Student: Which surface of the target does the binder cover?

Tutor: A helical face of a TolC family protein from Pseudomonadota, possibly a single domain, where hydrophobic side chains mix with polar and charged ones. Every structure and binding outcome here is computed, and none is measured.

Student: The target is MIAKLLAVDLAPQEAQAKAAIQIAALDTHRLQVSTDVWTQHASLKMETENLSHTTQLVQQSMKSLEIMQGRYLAGVGSMTDVLNAMSAYASAQEQHIEVTRSWQVNRLSLAGSLGRLGFWDLGDE

The starting minibinder, of 66 residues, is QDFAKAFRQGLIKLLEKFQKKFEEIDDDDVDAKKKLVEKFFKMLLDMDKKGQKLSKEELAEELEKQ

A model of the two together, with the target as the first chain:
Amino acid sequence: MIAKLLAVDLAPQEAQAKAAIQIAALDTHRLQVSTDVWTQHASLKMETENLSHTTQLVQQSMKSLEIMQGRYLAGVGSMTDVLNAMSAYASAQEQHIEVTRSWQVNRLSLAGSLGRLGFWDLGDE
Amino acid sequence: QDFAKAFRQGLIKLLEKFQKKFEEIDDDDVDAKKKLVEKFFKMLLDMDKKGQKLSKEELAEELEKQ
């Protein structure tokens, strides 16, 4: 008799504790996903500014190359200056391609995180 | 990453071929040297315009989201 009464009292408390643990684990996961989205959004904003900067760098290096080529054709420049300007243009293009790829990866990562955040909201339904 | 390095290496190879052709032209034939320089620059400018157009479109799309 007494043992059955004690078992009944303990069983509801264990079930409530397991539910509370599961609820806390879900809340922790939601906070982590939200933090990831905010972090990835900030990273994407910085990469968009880097993309603008490297785009301008390519434009400026092509203008410099145009100037050095024009000076060579006018007889007041050197081939060394043309070659140096070309090397700078190649370096600027490499930077721009690298930043463009990084920017596209950050866009996909942010889209993935936003999809996971929406999935968690829908899955709670 | 590997594509960016391959693109830069491709530009460097074109520059080496240009330099070799430039050095093969007689130093006294200044007009031929100038024509080679002009032709090479026009080729590079055309390649650059194609790259700039794509970058400008991508950047404009992202700025509109902000």

Each step changes the parent, the best binder so far. What does K5T/F18Y/D48Q do?

Tutor: The start has no reliable pose, so the old residues have no known partners. Predicted binding is weaker, and the variant remains unplaced, leaving no contacts to explain why.

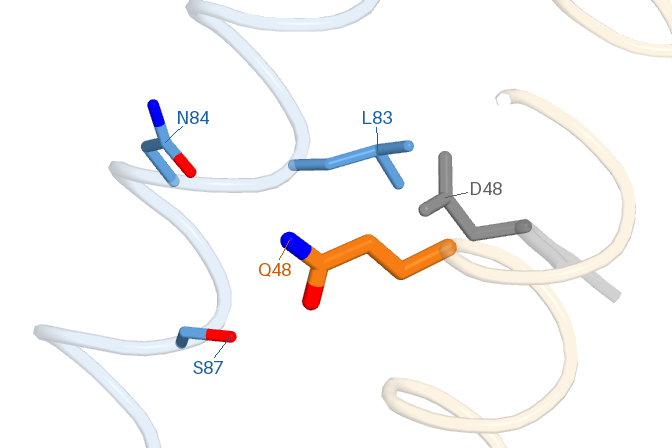
D48Q overlaid near target L83, N84 and S87, with the old side chain gray, the new one orange and target residues blue. The close-ups each come from a single predicted structure, whose polar contacts are dashed; the discussion ignores those that don't recur across predictions.

Student: And K5L/L15N/K34V?

Tutor: Again the old contacts are unknown. This also weakens predicted binding and gives no trustworthy pose, so the start stays the parent.

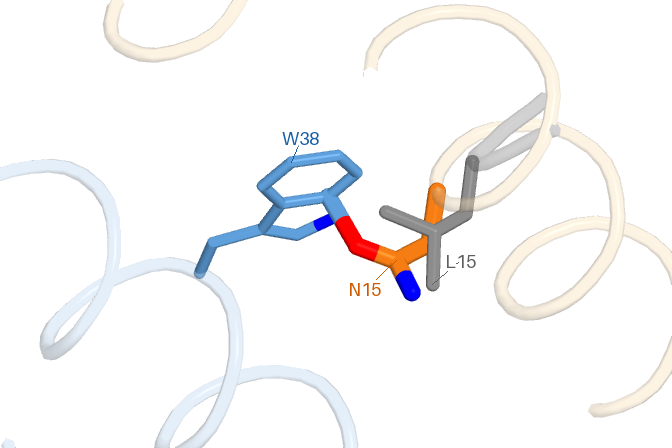
L15N overlaid near target W38.

Student: What about F7Y/L44I, one change in each helix?

Tutor: Neither old residue has an established partner. Predicted binding is stronger, and this becomes the parent. A pose emerges, with Y7 against target Q93 and I97, and I44 against target M86 and Y89. Tyrosine may suit a partly polar patch and isoleucine a greasy one, but their effects cannot be separated.

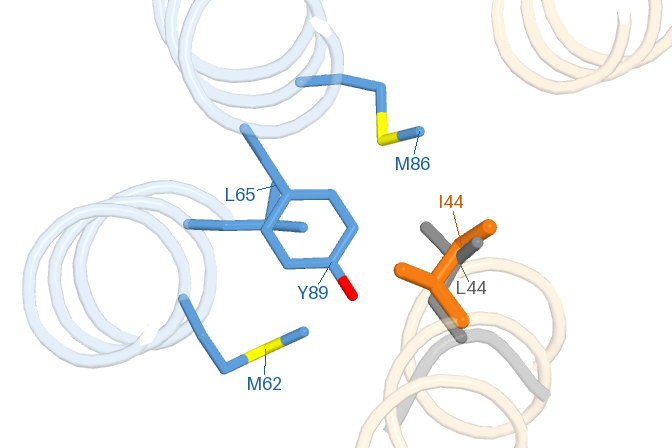
L44I with target M62, L65, M86 and Y89.

Student: Next is L11F/E38Q/K56D.

Tutor: L11 lies against target M86, Y89, A90 and Q93, E38 meets target L73, and K56 has no lasting contact. The prediction is for stronger binding, so all three carry forward. F11 keeps those partners except Q93, Q38 stays on L73, and D56 remains free. Binder F18 gains target M86 and I44 gains target L65, while binder F3 and L15 lose contacts. The ring may seat the helices better, or removing a charge beside leucine may help.

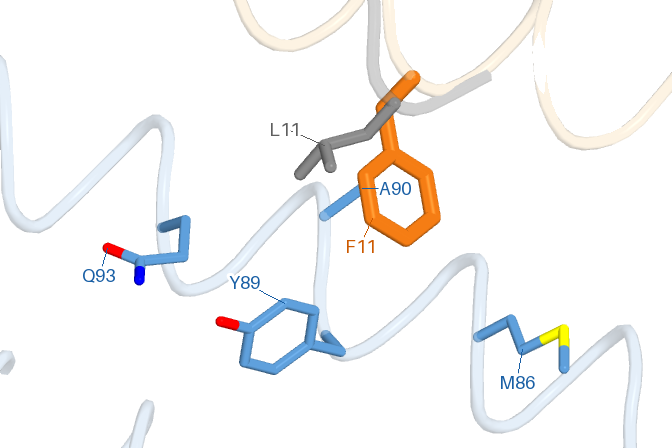
L11F with target M86, Y89, A90 and Q93.

Student: How does A4V/K34R/V37I fare?

Tutor: A4 sits against target E94, I97 and E98. K34 rests on target L73 and hydrogen-bonds to its backbone, and V37 touches target Y72. Predicted binding is far weaker, with no dependable pose. All three side chains grow, so crowding is plausible.

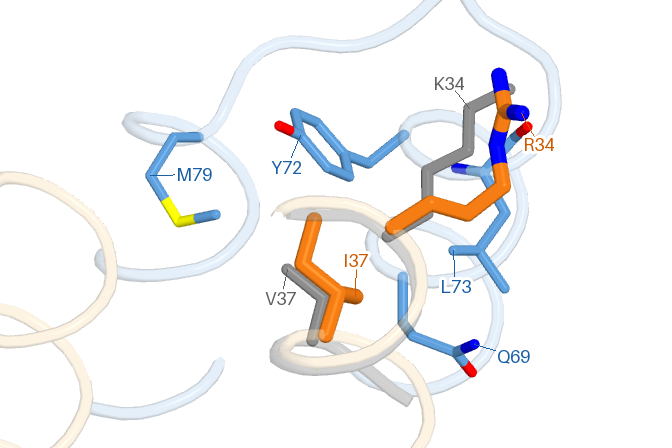
V37I and K34R overlaid with target Q69, Y72, L73 and M79.

Student: And A4S/L59Y/L63I?

Tutor: Only A4 has steady contacts, on that same patch. Binding comes out much weaker in the prediction, and the pose is lost. Serine is barely larger than alanine, so its polarity or poorer helix formation could matter, as could replacing the leucines.

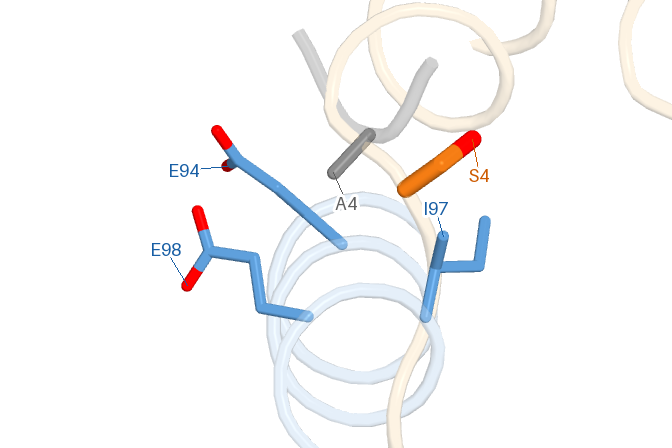
A4S overlaid with target E94, I97 and E98.

Student: What happens with R8A/Q19I/F41I?

Tutor: R8 touches target S91 and forms a salt bridge with E94. Q19 grazes target L83, and F41 spreads across target M62, L65, E66 and Q69. Predicted binding is far weaker, without a credible pose. Losing the charge pair or the broad ring could each be costly.

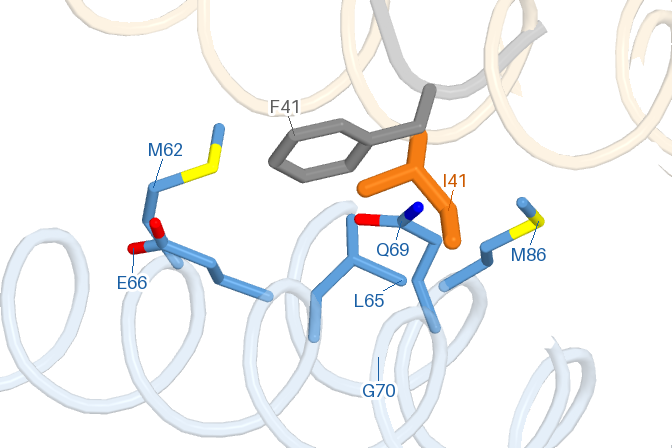
F41I overlaid with target M62, L65, E66, Q69 and M86.

Student: Could A4R/L59E make use of the target's glutamates?

Tutor: A4 is beside target E94 and E98, while L59 has no steady partner. Much weaker binding is predicted, and no pose holds. Arginine may lack room despite its complementary charge, though L59E could also be responsible.

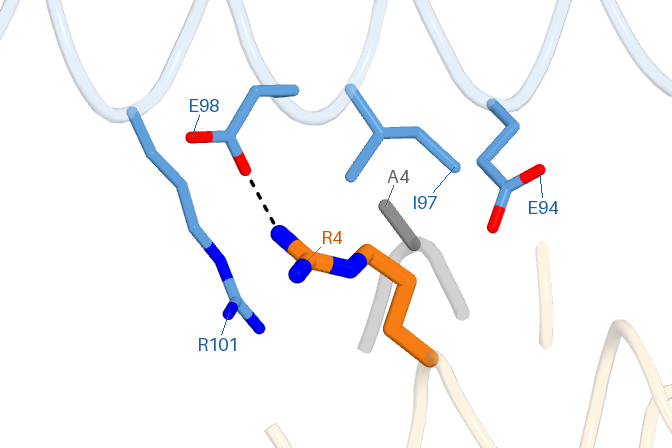
A4R with target E94, I97, E98 and R101.

Student: Then A4H/F41Y?

Tutor: These replace the methyl beside target I97 and the ring over target M62 and L65. Predicted binding is again far weaker and the placement uncertain. Histidine adds bulk, and tyrosine's hydroxyl might be buried without a partner.

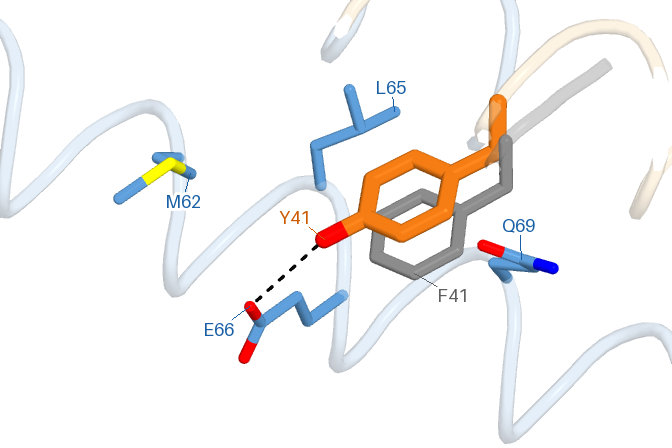
F41Y with target M62, L65, E66 and Q69.

Student: What of A4M/K33R/Q38E?

Tutor: Besides A4's contacts, K33 brushes target Y72 and Q38 rests on target L73. The model gives far weaker binding and no settled pose. Every replacement of A4 so far accompanies a large loss, which suggests alanine suits the site, though none comes alone.

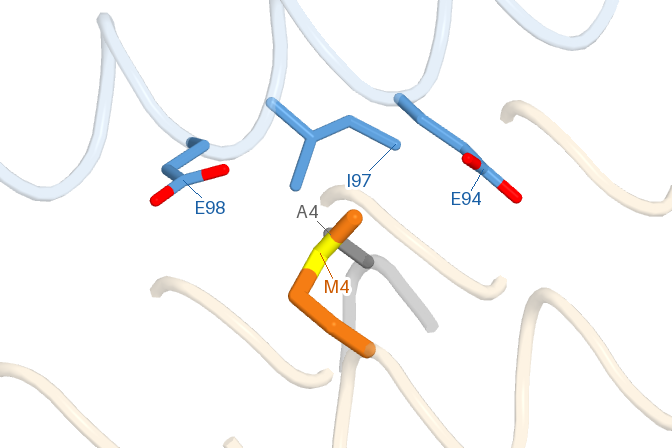
A4M with target E94, I97 and E98.

Student: And R8L/F41I/E62Q?

Tutor: R8 pairs with target E94, F41 covers the patch around target L65, and binder E62 has no regular contact. Predicted binding is much weaker, and the pose dissolves. As before, losing R8 and introducing F41I coincide, so the blame cannot be divided.

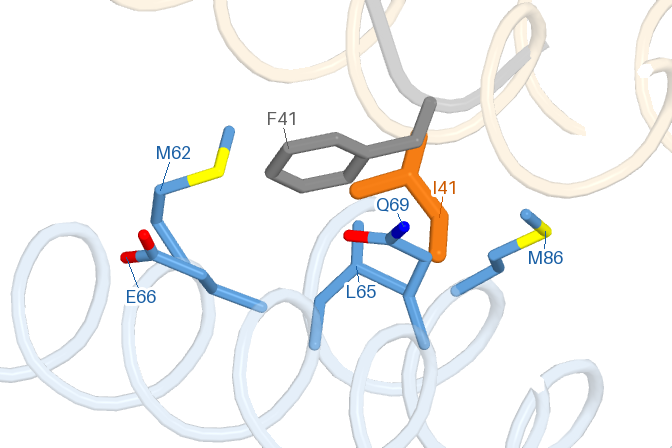
F41I overlaid with target M62, L65, E66, Q69 and M86.

Student: What does F22Y/S55M/E58K do?

Tutor: F22 touches target Y72 and M79, while S55 and E58 have no stable partners. Stronger binding is predicted, making this the parent. Y22 keeps M79, M55 reaches target I97 and T100, and K58 skims target R101. Binder L59 gains target L108, and smaller shifts occur along the first helix. Methionine plausibly extends the hydrophobic interface, although the gain belongs to the whole set.

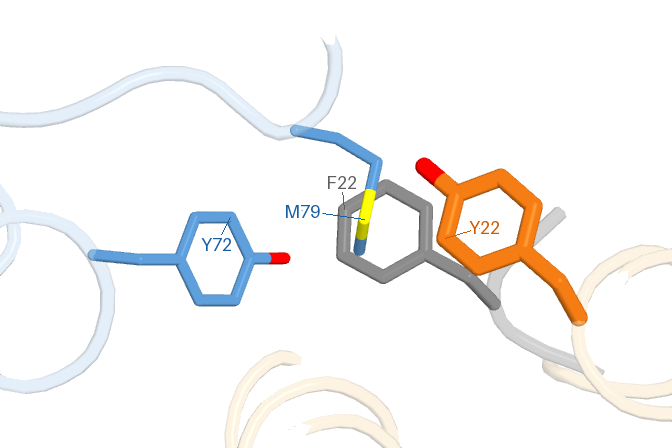
F22Y with target Y72 and M79.

Student: How about Y22F/Q38K?

Tutor: Y22 lies on target M79, and Q38 on target L73. Predicted binding becomes far weaker, with no convincing pose. Phenylalanine at 22 is compatible with a pose in earlier parents, so I suspect the lysine, perhaps its charge beside leucine.

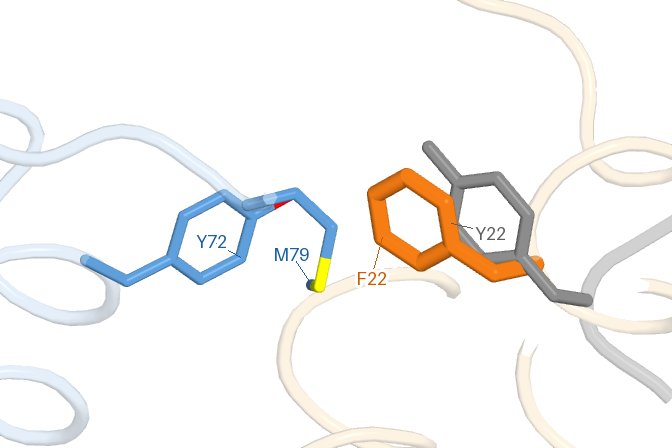
Y22F with target Y72 and M79.

Student: And F18N/E62D?

Tutor: In this parent, F18 covers target M79 and L83, while E62 forms a salt bridge with target R101 and touches L108. The computed result is much weaker binding and no secure placement. Asparagine gives up hydrophobic cover, and aspartate may be too short for the bridge.

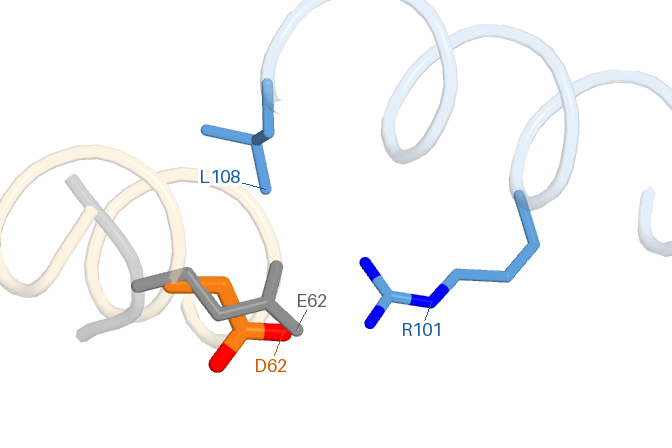
E62D overlaid with target R101 and L108.

Student: What comes of K17E/G51I?

Tutor: Neither old residue consistently touches the target. Predicted binding is stronger, and both changes are kept. E17 stays uninvolved, while I51 packs against target I97. Filling the space beside glycine, and perhaps steadying the helix, seems the likelier cause.

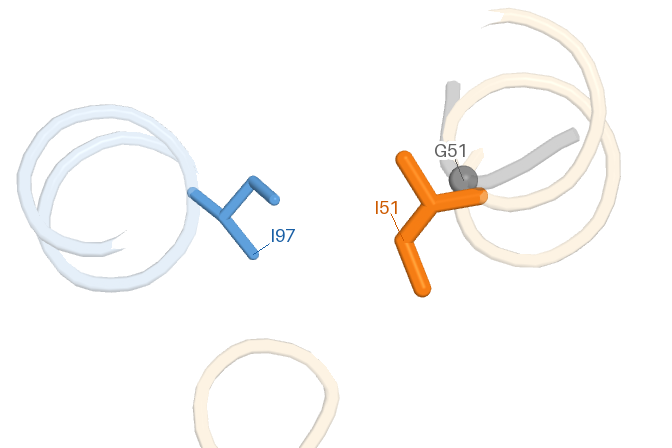
G51I with target I97.

Student: And R8F/F40Q?

Tutor: R8 makes its salt bridge with target E94, and F40 only grazes target M86. Predicted binding is about the same, so the parent stays. F8 leans on E94 and Q40 on M86, with some contacts shifting elsewhere. The bridge therefore looks dispensable here, which points more suspicion at F41I in the earlier steps.

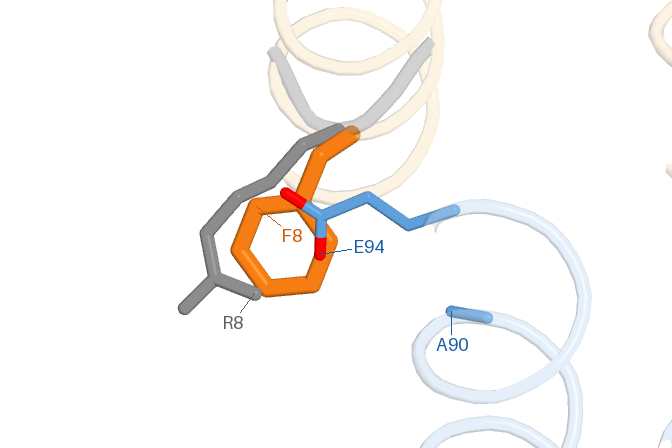
R8F with target A90 and E94.

Student: What about F3H/A4F/Y22I?

Tutor: F3 touches target R101, A4 target E98, and Y22 target M79. Binding is predicted to be weaker, and the pose shifts. H3 loses contact, F4 lands on target I97 and T100, and I22 keeps M79. Binder Y7 leaves target A90, Q93 and I97, perhaps displaced by the new ring, and added packing around target M86 and Y89 apparently does not compensate.

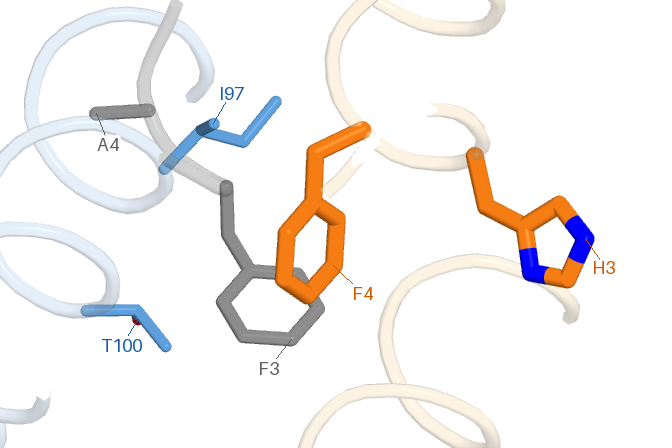
A4F and F3H overlaid with target I97 and T100.

Student: How does V37L/E62N do?

Tutor: V37 nestles among target Q69, Y72 and M79, and E62 pairs with target R101 beside L108. Predicted binding comes out weaker. L37 trades M79 for target V82, and N62 keeps L108 but loses the salt bridge. Binder F11, K33 and F41 also shed contacts. The missing charge or the bulkier leucine could account for it.

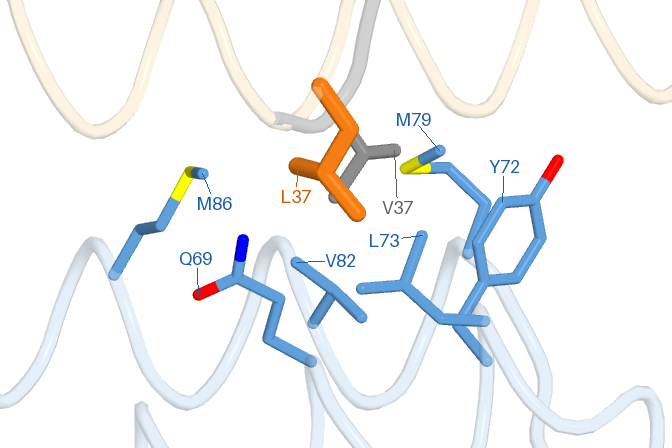
V37L with target Q69, Y72, M79 and V82.

Student: And F18I/Q66L?

Tutor: F18 covers target M79 and L83, and Q66 hydrogen-bonds to the backbone of target L108. Predicted binding is essentially unchanged, and the parent is retained. I18 packs on target L83 and M86, while L66 brushes target L108, A111 and G112. Another hydrophobic residue seems acceptable at 18, and the terminal hydrogen bond looks optional.

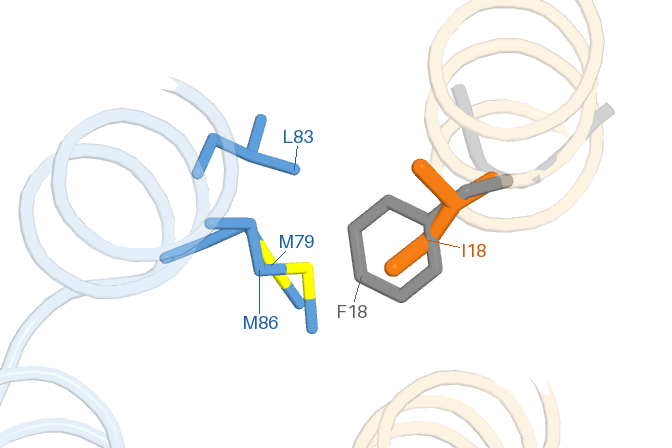
F18I with target M79, L83 and M86.

Student: Which design is best overall?

Tutor: The parent formed by K17E/G51I, which also carries F7Y/L44I, L11F/E38Q/K56D and F22Y/S55M/E58K. Its predicted binding is far stronger than the start's, and its interface is modelled with confidence.

Its sequence is QDFAKAYRQGFIKLLEEFQKKYEEIDDDDVDAKKKLVQKFFKMILDMDKKIQKLMDEKLAEELEKQ

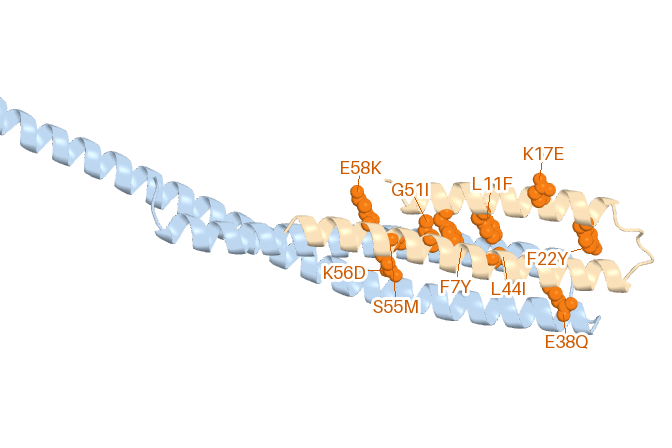
The final complex, with the target pale blue, the binder pale orange and side chains that differ from the start as orange spheres.

Student: So what does this target want from a binder?

Tutor: The predictions favor two helices laying hydrophobic side chains along its helical face. Binder F11 and I44 cover the area around target M86, F41 spans target M62 to Q69, and Y7, I51 and M55 gather around target I97. Position 18 suits a hydrophobic residue against target L83, with Y22 nearby on target M79.

Toward the edges, they favor glutamate at binder 62 for target R101, and K34 with neutral Q38 beside target L73. Alanine at binder 4 and valine at 37 appear to fit close quarters, whereas R8 and Q66 seem replaceable.

Avoid replacing A4 or F41, enlarging V37, charging position 38, making 18 polar, or shortening or neutralizing E62. Since every step combines changes, each of these preferences remains an inference.